# Shaping a nanobody against a Thermus LexA-domain protein

The target is a LexA repressor DNA-binding domain-containing protein from Thermus.

Target sequence: MTLSFLASLTAKRQETLKAFLVFLAREGRFPTGQELARTMGINPDSVWYRLRALSREGLVSRKGGVYTLTEKGLATVQALGSSVWKDDEEVQKALRLLGYGGAAEDKR

Starting nanobody, numbered sequentially along its chain: QLQLVESGGGLVQAGGSMRLSCAASGSGNVIWTGWHRQAPGKQRELVAAINNLEAFYDDSVKGRFTISRDNTKNTVYLQMNSLKVEDTAVYYCARFYRGSILHLYWGQGTQVTVSS

Here is the predicted structure of the unmutated complex.
């Protein structure tokens, strides 16, 4: 993940990725576009446009009516978590659920 | 190829205990294992989860349920103590695997019934 790519992400794309991460940690499953819209408090059609943009960037992928996070998407939320979202308690809890935040026990 | 098999469910009196098991066949880069439950007429909800670092619990089960794992058996457990009638549900095991995308696999579920 390059600094140039992180700098290119719009606030709307970051907001959508945050909602995705929070949903994933809270529900333990992948969201539909409608579920993301409810999480974000915005119109489903607006979420669809944001998800298309994230998909074009290779950050999310649609499978079977839900959206999953790609390897690039996972790396992106990790990088945002260490910077833009470092003081966001909900995000930090979500990142810990996905295995970011400890070191010595990851081999088990 | 990859399968998750839950076991350990059944009927138990309120205040009792029960242990669920989730055994996985196959290999992969496992990020997370969780237990969900679905009561009749309700949405499926995450109850507990475990990764390489720590365990996480829904507030409704904190202090009563414990999730743990045995990596040598590729198995995750849910120990349920002080069971309540409202814990009655089908319990599902789920796992996230890391690949080119995140993959989520579900077991078929096991019924837990808590009688008063």

Nothing here is measured in the laboratory: every structure and every effect is a computed prediction.

## CDR3 and CDR2 side chains

Step 1 makes Phe96→Glu in the binder's CDR3, where the phenylalanine rests against target Leu24, Gly28 and Phe30. In short, the prediction is much worse binding. The variant cannot be placed reliably on the target, plausibly because a charge is costly to bury in this nonpolar patch. The starting design remains the incumbent, the best so far and the parent of the next variant.

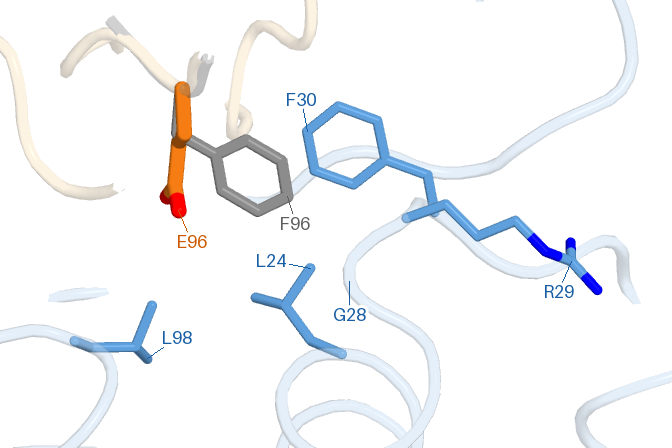
Phe96→Glu overlaid on the earlier pose, with the old side chain gray, the new one orange, and target residues including Leu24, Gly28 and Phe30 blue. The close-ups each come from a single predicted structure, whose polar contacts are dashed; some don't hold up in repeat predictions, and the text doesn't count them.

Step 2 makes Leu53→Val in CDR2, shortening a side chain that lies on target Gly99 and Gly102. The mutation is predicted to leave the binder holding far less tightly, and it is dropped. No dependable complex emerges, so the contacts cannot explain the loss.

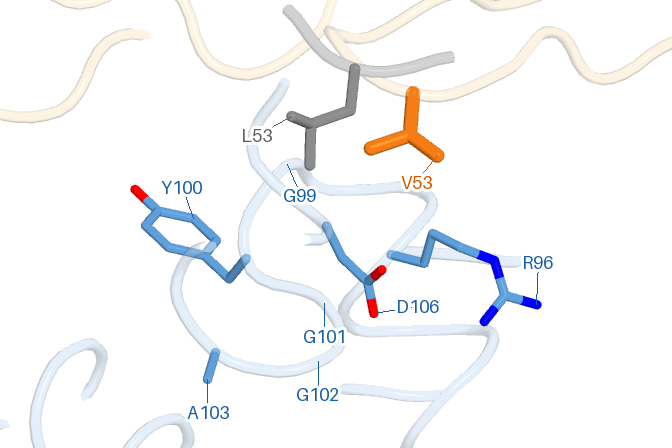
Leu53→Val near target Gly99, Tyr100 and Gly102.

Step 3, Phe56→Tyr, adds a hydroxyl to a CDR2 ring that leans on Arg96 and Leu97 in a target helix. With this mutation, computed affinity falls, and the incumbent stands. The binding geometry is uncertain, but the hydroxyl may fit poorly where a plain ring sits well.

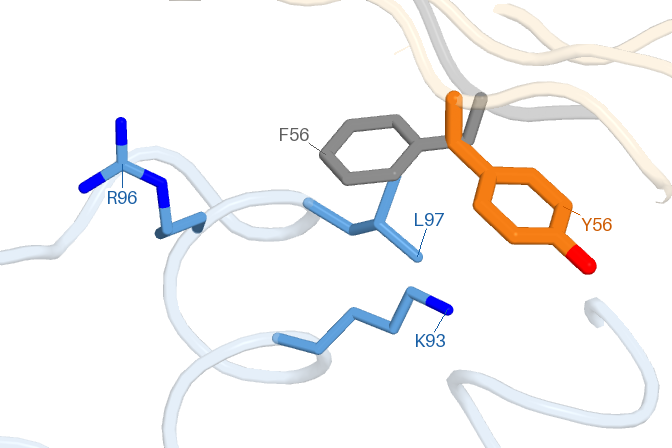
Phe56→Tyr beside target Lys93, Arg96 and Leu97.

## CDR1 and CDR3 around target Gly28 and Phe30

Step 4 makes Trp32→Asn in CDR1, where the indole touches target Gly28 and Leu97. Against the incumbent, this variant is predicted to be the stronger binder, and it takes over. Asn32 hydrogen-bonds to the backbone of target Leu97. Elsewhere, binder Arg98 gains contact with target Leu74, while binder His36 loses its hydrogen bonds to the backbone of target Glu27 and Gly28. Tryptophan may simply be too bulky here.

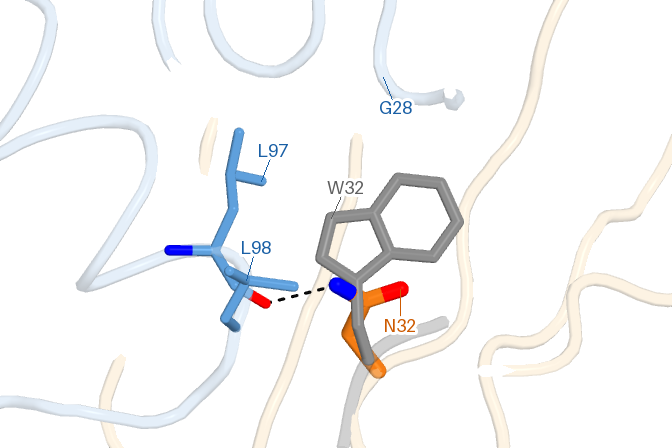
Trp32→Asn with target Gly28, Leu97 and Leu98.

Step 5 makes Phe96→Leu, replacing a ring that now meets target Leu24, Arg29 and Phe30. The computed verdict is better binding, and Leu96 is carried forward. The leucine only grazes target Phe30 and Leu98, but binder Leu102 gains packing against target Leu69. A smaller nonpolar residue may let the rest of CDR3 settle more closely.

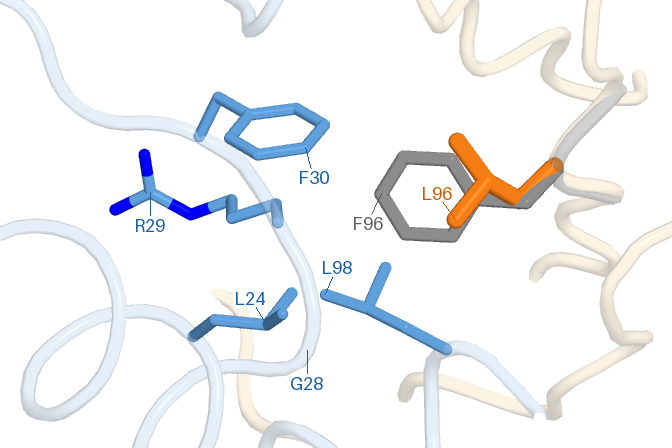
Phe96→Leu among target Leu24, Arg29, Phe30 and Leu98.

Step 6, Leu96→Gln, puts an amide at that light contact with target Phe30 and Leu98. The binder is expected to hold much less tightly, so leucine stays. The model finds no convincing pose. Taken with the glutamate result, this suggests that the site disfavors polar groups even when they are uncharged.

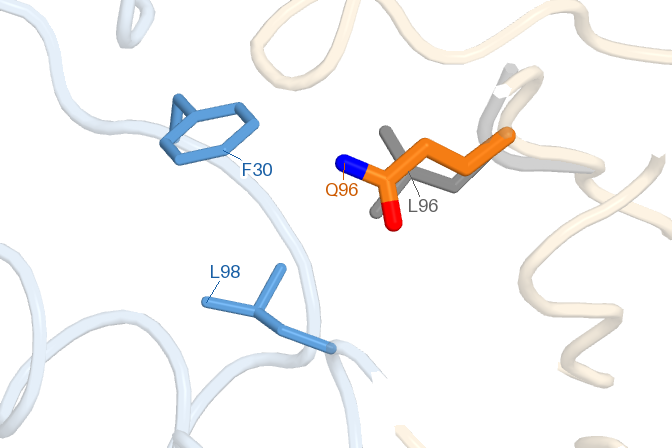
Leu96→Gln overlaid on the earlier pose, beside target Phe30 and Leu98.

## CDR2 along target Lys93 to Gly99

Step 7 makes Phe56→Tyr in the current incumbent, whose ring spans target Lys93, Arg96 and Leu97. Here predicted affinity drops steeply, and phenylalanine is retained. Tyr56 keeps only the contact with target Lys93, so the hydroxyl seems to displace the ring from its seat on the helix.

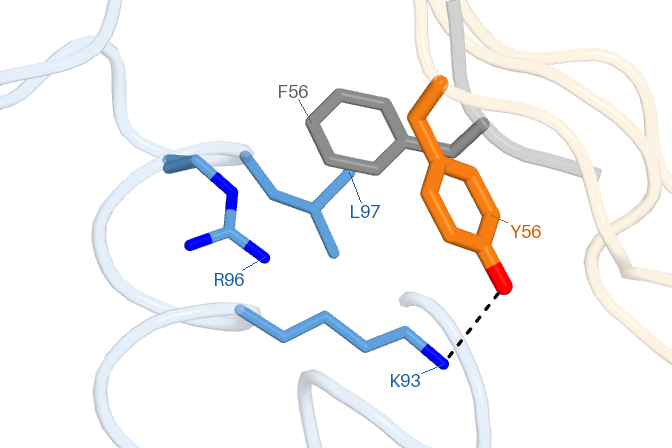
Phe56→Tyr with target Lys93, Arg96 and Leu97.

Step 8 makes Leu53→Thr, at a residue now touching only target Gly99. Compared with the incumbent, the variant is predicted to bind about equally well, and it is not adopted. Thr53 has no persistent target contact, while binder Arg98 gains a hydrogen bond to target Tyr100. Either the leucine contributes little in this background or the new bond offsets its loss.

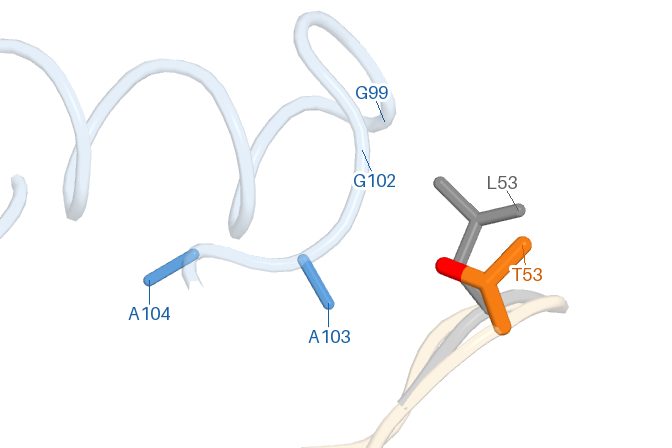
Leu53→Thr near target Gly99, Gly102 and Ala103.

## CDR1 beside target Leu97

Step 9, Asn32→Phe, removes the amide that bonds to the backbone of target Leu97. In brief, modelled binding improves, and this variant becomes the incumbent. Phe32 nestles against target Leu24, Gly28 and Leu97, although binder Ile101 loses contact with target Lys63. A single ring probably covers nonpolar surface that asparagine cannot, without the bulk of tryptophan.

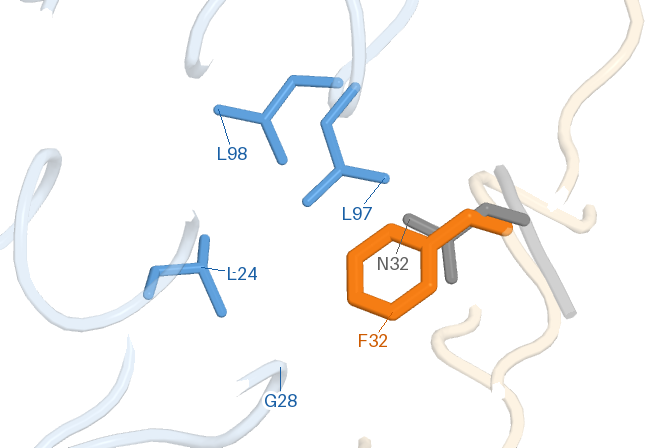
Asn32→Phe among target Leu24, Gly28, Leu97 and Leu98.

## CDR3 beside target Arg29

Step 10 makes Leu104→Val in CDR3, where the leucine lies against Arg29 in a target loop. The mutation is predicted to loosen binding greatly and is set aside. Val104 merely brushes target Phe30, and binder His36 loses its packing on target Gly28, though binder Ile101 regains target Lys63. Valine may be too short to reach along the arginine.

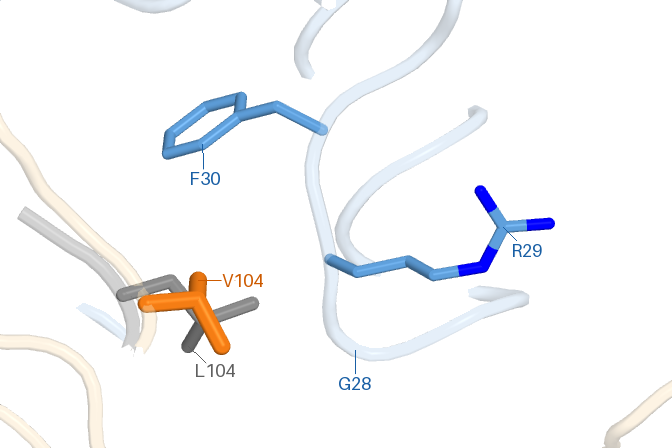
Leu104→Val beside target Gly28, Arg29 and Phe30.

Step 11, Leu104→Pro, replaces the same partner of target Arg29 with a cyclic residue. With proline in place, computed affinity falls sharply, and the incumbent is unchanged. The binder adopts a different pose, with Pro104 scarcely reaching target Gly28 and Arg29. Proline's short reach and constrained backbone could both contribute.

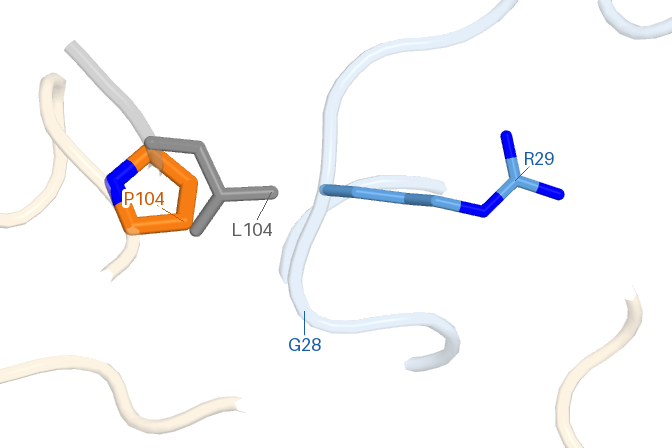
Leu104→Pro beside target Gly28 and Arg29.

## The CDR2 face

Step 12 makes Leu53→Ile, moving the branch point of the side chain that rests on target Gly99. Relative to the incumbent, this is predicted to be about as good a binder, so leucine remains. Ile53 keeps that contact, while binder Glu54 stops packing against target Arg96. Because isoleucine and threonine are both tolerated, β-branching alone cannot explain the valine result, which may depend on the starting background.

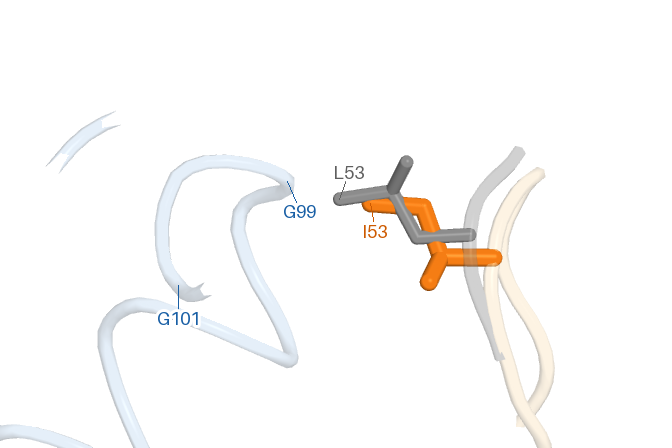
Leu53→Ile near target Gly99 and Gly101.

Step 13, Phe56→Lys, exchanges the ring lying across target Lys93, Arg96 and Leu97 for a flexible, charged chain. The prediction, put briefly, is far worse binding, and the mutation is discarded. No trustworthy pose is obtained. Lysine probably sacrifices the flat packing surface while bringing positive charge toward two basic residues.

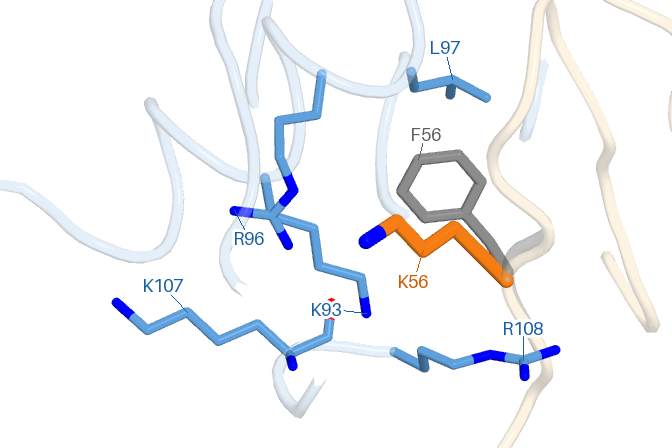
Phe56→Lys overlaid on the earlier pose, with target residues including Lys93, Arg96 and Leu97.

Step 14 makes Asn51→Val, at a residue that hydrogen-bonds to the backbone of target Arg96 and Leu97. This is expected to leave the binder much more weakly attached, so asparagine is kept. The complex cannot be modelled with confidence. Valine's side chain forms no hydrogen bonds and would likely leave those backbone groups without a partner.

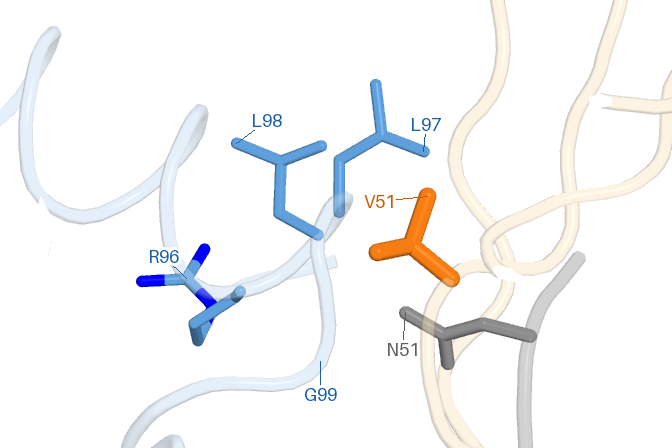
Asn51→Val overlaid on the earlier pose, beside target Arg96, Leu97, Leu98 and Gly99.

Step 15, Tyr57→Asn, alters a binder residue with no lasting target contact. Predicted affinity is roughly preserved, and the incumbent keeps its tyrosine. Asn57 also fails to engage the target steadily, which presumably explains the indifference.

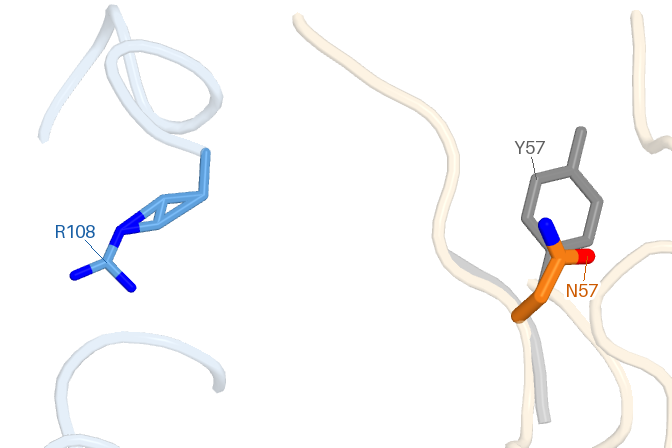
Tyr57→Asn with target Arg108.

## CDR3 and the target's Gly28 to Phe30 loop

Step 16 makes Leu104→Gln, placing a longer, polar side chain where leucine contacts target Arg29. Against the incumbent, the variant is predicted to be the stronger binder, and it is adopted. Gln104 still lies along target Arg29 and adds a hydrogen bond to the backbone of target Gly28, while binder Ile101 regains target Lys63. Glutamine appears to supply the reach that valine and proline lack, plus a polar tip suited to the loop backbone.

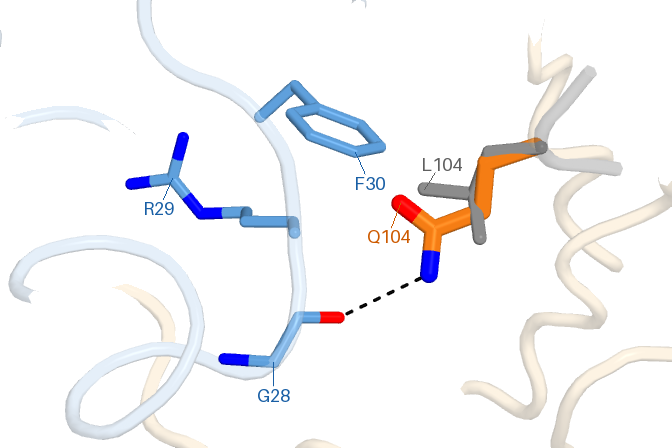
Leu104→Gln beside target Gly28, Arg29 and Phe30.

## The whole interface

The best design overall carries Trp32→Phe, Phe96→Leu and Leu104→Gln. It is predicted to bind far better than the start, and its interface is modelled with confidence.

Final sequence: QLQLVESGGGLVQAGGSMRLSCAASGSGNVIFTGWHRQAPGKQRELVAAINNLEAFYDDSVKGRFTISRDNTKNTVYLQMNSLKVEDTAVYYCARLYRGSILHQYWGQGTQVTVSS

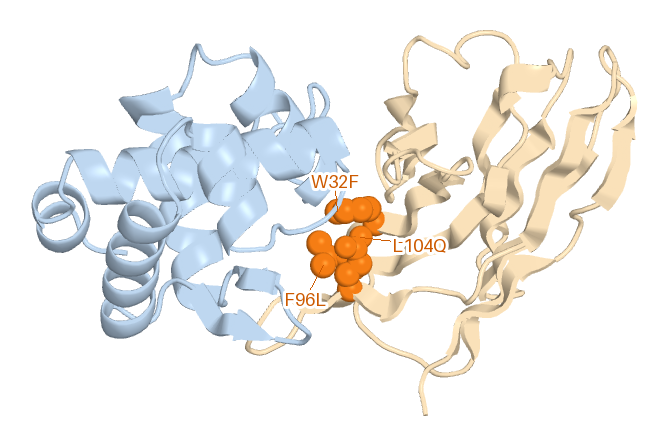
The final complex, with the target pale blue, the binder pale orange and the side chains that differ from the start as orange spheres.

The predictions favor nonpolar side chains of moderate size around target Leu24, Phe30 and Leu97: phenylalanine at binder position 32 and leucine at 96. Along the target helix bearing Arg96, they favor a plain phenyl ring at binder position 56 and a backbone-bonding asparagine at 51. At binder position 104 they favor glutamine, which can both pack and hydrogen-bond against the target loop.

Other modelled contacts are untested by mutation. Binder Glu54 and Arg98 form salt bridges with target Arg96 and Glu71, respectively, and binder Ser100 and Leu102 pair backbone to backbone with target Glu71 and Leu69.

On the binder, position 57 tolerates asparagine, and position 53 tolerates threonine or isoleucine, although valine there fares badly in the starting design. The predictions argue against tryptophan at 32, polar or charged residues at 96, tyrosine or lysine at 56, valine at 51, and valine or proline at 104.